The target was an NlpC/P60 domain-containing protein from Alphaproteobacteria, and the sequence used may represent just one of its domains.

Target sequence: MARPDSGANLAMAAAGFIGCPFRLQGRDPAHGLDCVGLVAVSLAAAGISPKSPSGYGLRNLFVGQWLHFAAASGLAPSPGPIRTGDVVLMALGHGQHHLVIAESGSSVIHAHAGLGKVVRQPLDPQWRVVAKWHAAPQKGD

Starting minibinder, 70 residues: GKVTEKDIEKIVKKYLGDSPDYKKYLKIIKNFWEKYKNEGFTRKEGIMVLKTLAFAMKEGYQVEAELLSA

Modelled complex:
Amino acid sequence: MARPDSGANLAMAAAGFIGCPFRLQGRDPAHGLDCVGLVAVSLAAAGISPKSPSGYGLRNLFVGQWLHFAAASGLAPSPGPIRTGDVVLMALGHGQHHLVIAESGSSVIHAHAGLGKVVRQPLDPQWRVVAKWHAAPQKGD
Amino acid sequence: GKVTEKDIEKIVKKYLGDSPDYKKYLKIIKNFWEKYKNEGFTRKEGIMVLKTLAFAMKEGYQVEAELLSA
């Protein structure tokens, strides 16, 4: 039987939230998630203790808040190509950003405001990486 | 402890010390930290943010424009 590593565990947890409703500032899958909420609940489900941001205005224009969330949640910079379990901050253009979880190097899970729910989709080649992280190694990895 | 100018210089030199744009990156990262240092970062969190930025610049990620617009 295969033992998933911490990246595989995070990707698996995120996949479990596919279909959850989208809600701006949502942190509870029963009521809805935004992109930060999806990453937070996925980390918690994978046994990583995220530090949920609070009191922040979550506008798409401020990279510092995304960087703080990742650092506070114990994520470390991920080297090399996008791989399973990476948390990736993507620039979409026009000051817009997405925080996504990589299921593979070509597929991501994220909270999609337009579709109103968490979805799996192909990685968009027009999106640009701003920063990416991987969960720190867990005991038994 | 809190993040010092020496911490920033050490991190940027480690990741970007061989870059022909080293001084530009150092200035951009210092300006970012001056703007955000009072946002409630612990020392450990601040060090990780600075490493993330330096690493992203080394990898050629789309981070320079993001920091300049901040």

The site took in a helical stretch of the target from Val63 to Ala72, the loop around Pro77 and Pro79, and a strand surface formed by His97 and Arg128 through Trp133. The binder laid helix 3 across the target's helical stretch and loop, with helix 2 alongside, while helix 4 and the loop before it met the strands. All structures and binding outcomes described here were computed rather than measured. Each mutant was compared with the parent sequence, meaning the best design up to that point.

## Val63Asp

Val63Asp, in binder helix 4, was predicted to bind far worse. The valine had rested against target Val130, and with aspartate in its place the binder could not be positioned reliably. A likely reason is the cost of stripping water from a carboxylate to set it against a hydrocarbon side chain. Valine was retained.

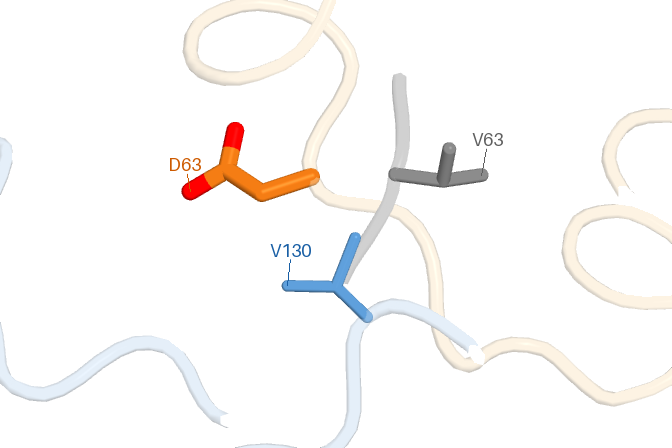
Binder Val63Asp is overlaid on the parent's pose near target Val130, with the old side chain in gray, the new one in orange and the target residue in blue. The close-ups each come from a single predicted structure, whose polar contacts are dashed; the text follows the consensus of the predictions, so the two can differ.

## Glu66His

The calculation disfavored Glu66His, a turn further along helix 4. The glutamate had contacted target Val63, His97 and Val130 and made a hydrogen bond to His97. The mutant gave no trustworthy complex, so its contacts could not be read. Histidine may have lacked the reach or the charge to partner His97 as the glutamate did, and it was not kept.

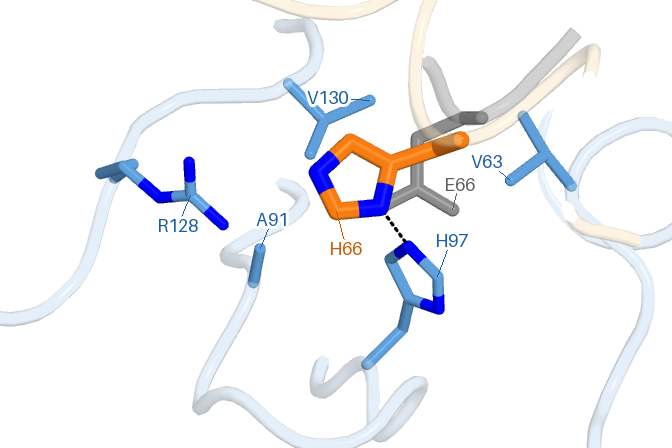
Binder Glu66His is shown with target Val63, His97 and Val130.

## Tyr61His

Tyr61His, in the binder loop before helix 4, was predicted to bind better and became the parent sequence. Tyrosine had touched target Val129, Val130 and Lys132, with a hydrogen bond to the lysine, whereas histidine kept only the Val129 contact. Nearby, binder Glu59 gained a hydrogen bond to the backbone of target Gly80. The contacts at position 61 alone did not explain the gain, though the smaller ring may have let its neighbors settle differently in this background.

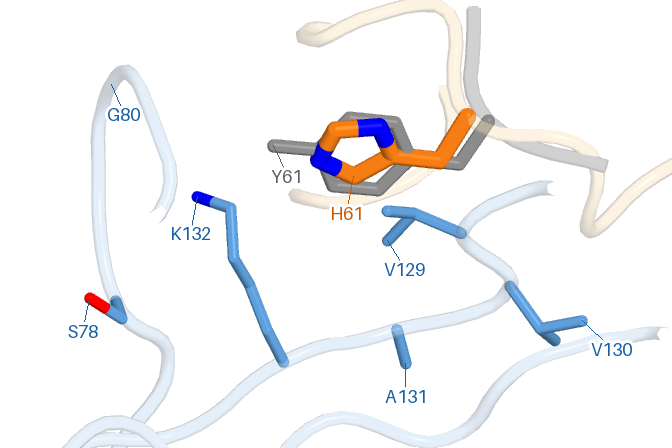
Binder Tyr61His is shown with target Gly80, Val129, Val130 and Lys132.

## Glu59Gln

Glu59Gln, at the end of binder helix 3, was disfavored by the calculation. Glutamine preserved the hydrogen bond to the target Gly80 backbone, although binder Phe55 lost touch with target Ser78. Because the two side chains are almost the same shape, the missing negative charge was the natural suspect, particularly with target Lys132 in the vicinity. Glutamate stayed.

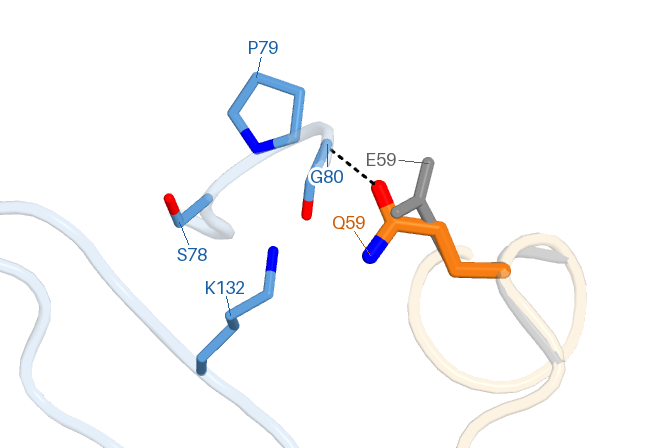
Binder Glu59Gln appears beside target Ser78, Pro79, Gly80 and Lys132.

## Ala70Glu

The calculation favored Ala70Glu at the binder's C-terminus, and the mutation was carried forward. Alanine had only grazed target Phe62. Glutamate lay against both Phe62 and Val63 of the target and hydrogen-bonded to the backbone of that valine, which binder Leu67 now reached as well. Further away, binder Glu59 gained a contact with target Pro79 and a salt bridge to target Lys132. Glutamate can pack with its methylenes while its tip accepts a hydrogen bond from a backbone amide, and that combination probably secured the end of the chain.

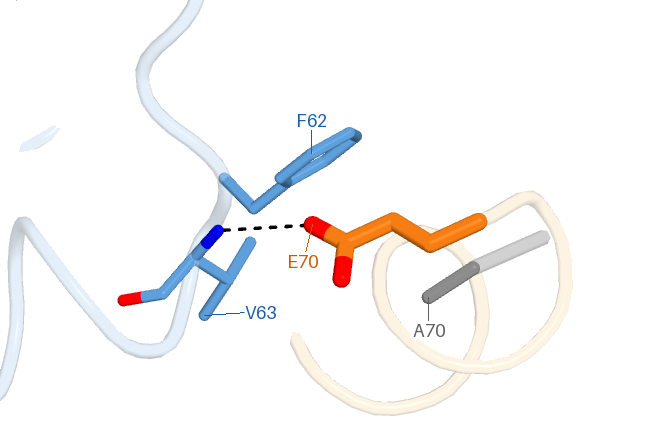
Binder Ala70Glu is shown with target Phe62 and Val63.

## Val49Ile

Val49Ile, in binder helix 3, was predicted to bind about as well as the parent sequence. Valine had contacted target Leu67, and isoleucine extended that to His68 and Ala71. Binder Met48 also picked up target Ala76, and binder Thr52 gained a hydrogen bond to target Trp133. There was evidently room for another methyl group, but the added contacts brought no clear benefit, and valine remained.

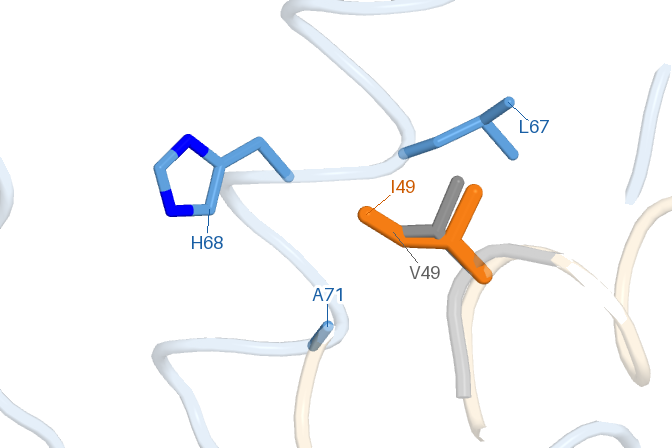
Binder Val49Ile is seen with target Leu67, His68 and Ala71.

## Phe55Ile

With Phe55Ile, also in helix 3, the binder was predicted to bind better, and this mutant became the parent sequence. Both side chains sat against target Pro77 and Pro79, so the contacts offered no explanation. A compact, branched aliphatic group may simply have fitted the proline rings more comfortably than a broad phenyl ring.

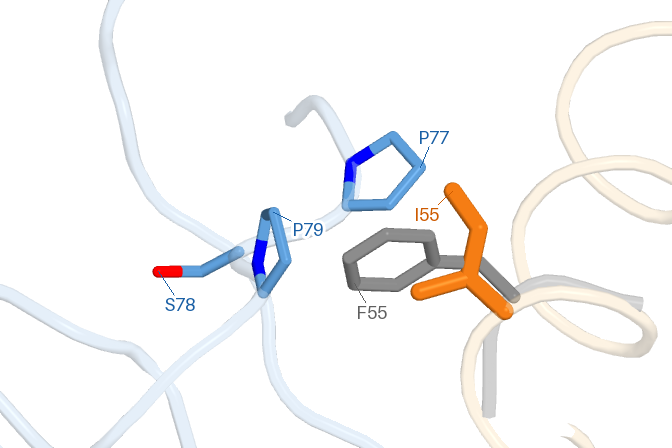
Binder Phe55Ile is shown beside target Pro77, Ser78 and Pro79.

## Glu70Tyr

Glu70Tyr was predicted to bind worse and was set aside. At the binder's terminus, tyrosine still met target Phe62 but gave up both the packing and the backbone hydrogen bond with target Val63. Binder Leu67 also came away from that valine, and binder Gln62 from target Val130. A new contact between binder Tyr36 and target Phe62 apparently did not compensate for the loosening along helix 4.

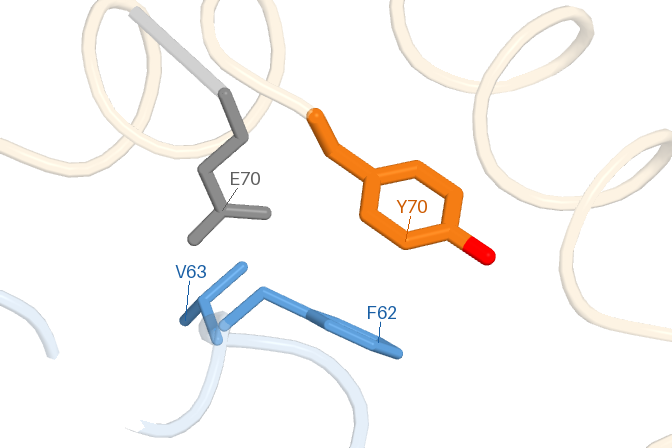
Binder Glu70Tyr appears with target Phe62 and Val63.

## Val49Tyr

The calculation strongly disfavored Val49Tyr. Where the binder's valine had rested on target Leu67, tyrosine left no dependable binding arrangement. Since isoleucine had been tolerated, the simplest reading was that the phenol ring was too large for the space between binder helix 3 and the target helix. The parent sequence was unchanged.

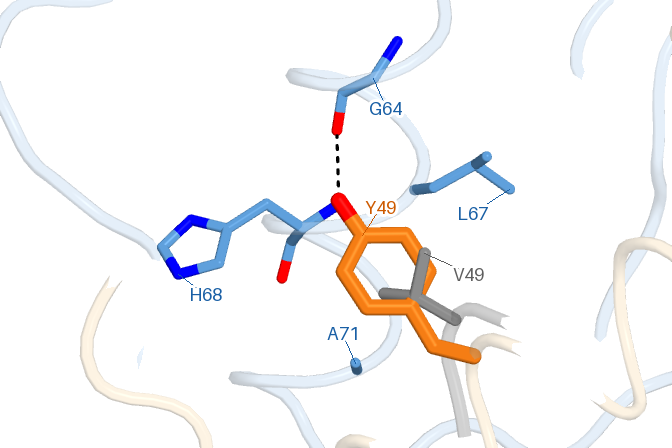
Binder Val49Tyr is shown with target Gly64, Leu67, His68 and Ala71.

## Glu70Ile

Glu70Ile was disfavored by the calculation, so the binder kept its terminal glutamate. Like tyrosine, isoleucine held on to target Phe62 but lost the packing and hydrogen bond at target Val63. The same contacts of binder Gln62 and Leu67 disappeared, along with that between binder Thr52 and target Leu67. Together these mutants suggested that hydrophobic contact with Phe62 could not replace a polar link to the target backbone.

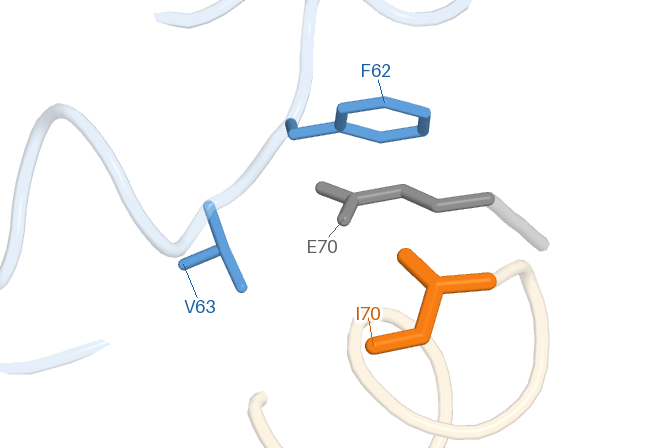
Binder Glu70Ile is drawn next to target Phe62 and Val63.

## His61Tyr

His61Tyr, which restored the binder's original loop residue, left predicted binding essentially unchanged. Histidine by now touched target Val129 and Val130. Tyrosine kept both and added contact with target Lys132 and a hydrogen bond to the Gly80 backbone. In exchange, binder Glu59 lost its salt bridge to Lys132, and binder Glu66 lost contact with target Val63. These changes may have canceled out, and histidine's earlier advantage seemed to depend on the surrounding sequence. Histidine stayed in place.

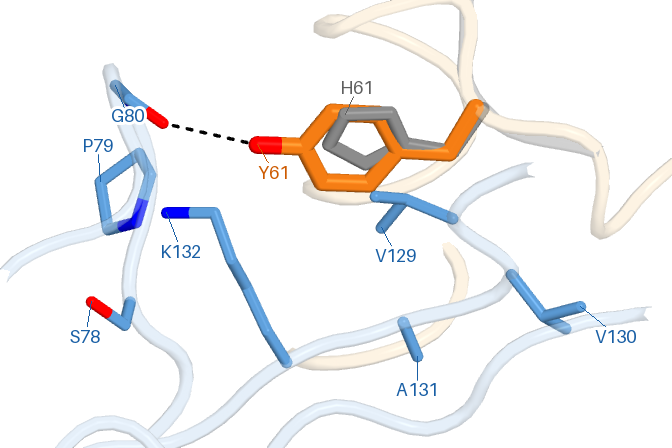
Binder His61Tyr is shown among target Gly80, Val129, Val130 and Lys132.

## Glu45Trp

Glu45Trp, early in binder helix 3, was predicted to bind much worse and was dropped. Glutamate had hydrogen-bonded to target His68 and lain against Ala71 and Ala72, while tryptophan touched only Ala71. Across the interface, binder Glu66 lost its packing against target His97, and binder Glu70 its packing against target Val63. Besides removing a polar interaction, the bulky indole may have shifted the binder as a whole.

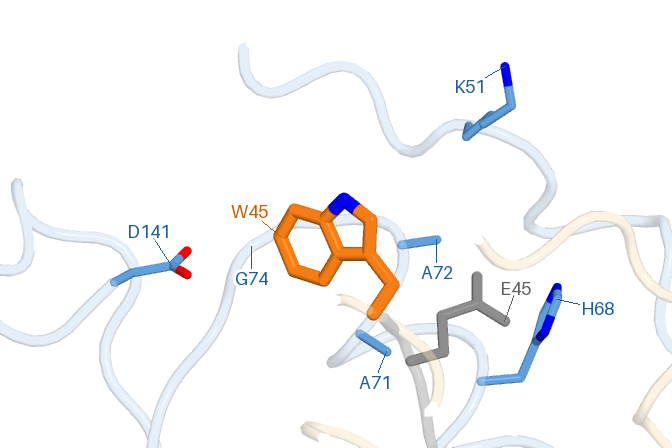
Binder Glu45Trp is shown with target Lys51, His68, Ala71 and Ala72.

## Glu59Asp

The calculation was indifferent to Glu59Asp, and the binder kept glutamate. The shorter acid no longer touched target Pro79, but it preserved the hydrogen bond to the Gly80 backbone and the salt bridge with Lys132. Set beside the glutamine mutant, this suggested that charge mattered more than length at this position.

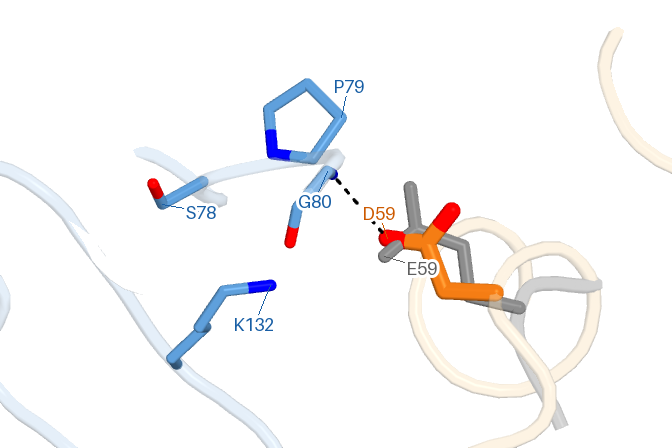
Binder Glu59Asp appears with target Pro79, Gly80 and Lys132.

## Glu39Leu

Glu39Leu, in the binder loop between helices 2 and 3, was neither favored nor disfavored. Glutamate had made only glancing contact with target His68. Leucine settled against target Gln65 and His68, and binder Tyr36 reached target Phe62. Covering polar residues at the edge of the site probably offered little hydrophobic reward, and the mutation was not adopted.

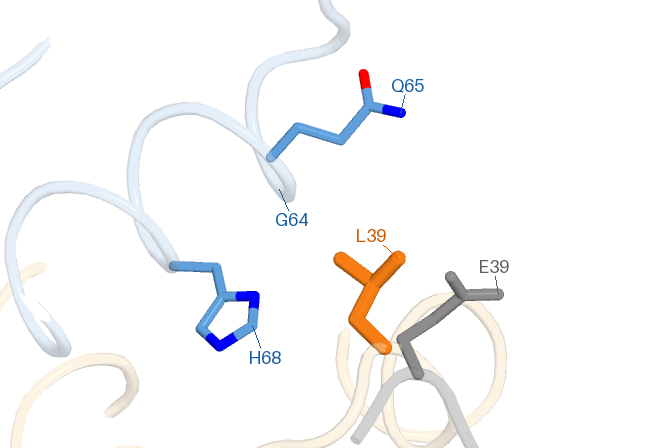
Binder Glu39Leu is seen beside target Gly64, Gln65 and His68.

## Gln62Phe

The Gln62Phe mutant was predicted to bind worse, so glutamine remained at the start of binder helix 4. Both residues contacted target Arg128 and Val130 and made a main-chain hydrogen bond with the backbone of Val129, and phenylalanine added target Ala91. The contacts did not account for the decline, although a flexible polar side chain may suit this spot better than a rigid ring.

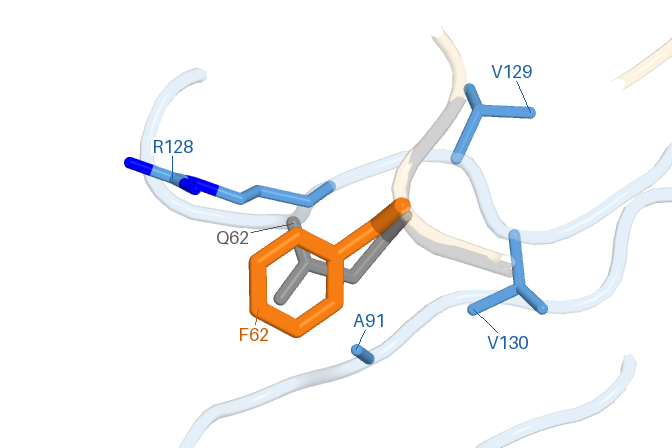
Binder Gln62Phe is shown with target Ala91, Arg128, Val129 and Val130.

## Tyr36His

Tyr36His, in binder helix 2, made no appreciable difference to predicted binding. Tyrosine had lain over target Gly64, whereas histidine made no persistent contact with the target. The tyrosine's contact therefore seemed to contribute little, and the parent sequence stood.

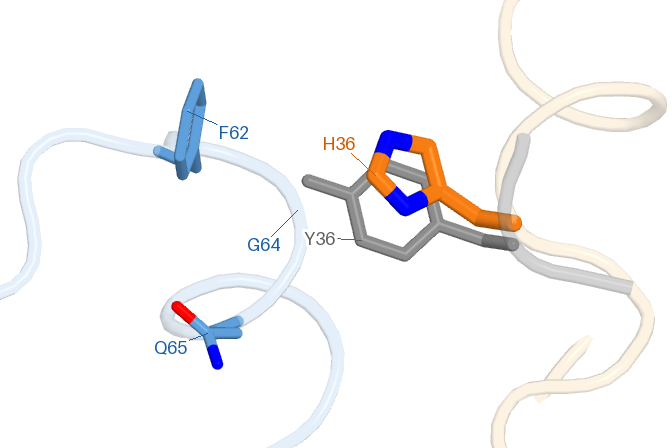
Binder Tyr36His is drawn with target Phe62, Gly64 and Gln65.

## The resulting design

The best design was Phe55Ile + Tyr61His + Ala70Glu. It was predicted to bind far better than the starting sequence, and its interface was modeled with confidence.

Final sequence: GKVTEKDIEKIVKKYLGDSPDYKKYLKIIKNFWEKYKNEGFTRKEGIMVLKTLAIAMKEGHQVEAELLSE

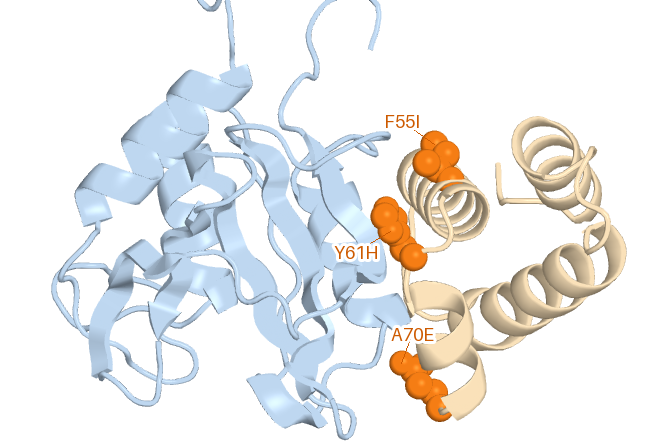
The whole final complex is shown with the target in pale blue, the binder in pale orange and the side chains that differ from the start as orange spheres.

## What this target wants from a binder

The predictions favored a hydrophobic center with modestly sized side chains at the positions tested. These were valine or isoleucine at binder position 49 against target Leu67, isoleucine over phenylalanine at 55 against the target's prolines, and valine over aspartate at 63 against target Val130. Binder Phe32, Met48, Thr52 and Leu53 also packed into this surface, but were never varied.

Around that center, the calculation favored acidic residues with specific partners. Binder Glu45 and Glu66 hydrogen-bonded to target His68 and His97, respectively. Either acid served at binder position 59, facing target Gly80 and Lys132, and binder Glu70 reached the backbone of target Val63. Along the target strand, glutamine was preferred to phenylalanine at binder position 62, while histidine and tyrosine were comparable at 61 once the other mutations were present. Binder positions 36 and 39 were insensitive to the substitutions tried.

The predictions argued against placing an acid at binder position 63, putting large aromatic rings at 45 or 49, and trading the partnered carboxylates for neutral side chains. Extra contacts alone were a poor guide to predicted binding, which seemed to depend more on the right size in the center and the right polar partner around it.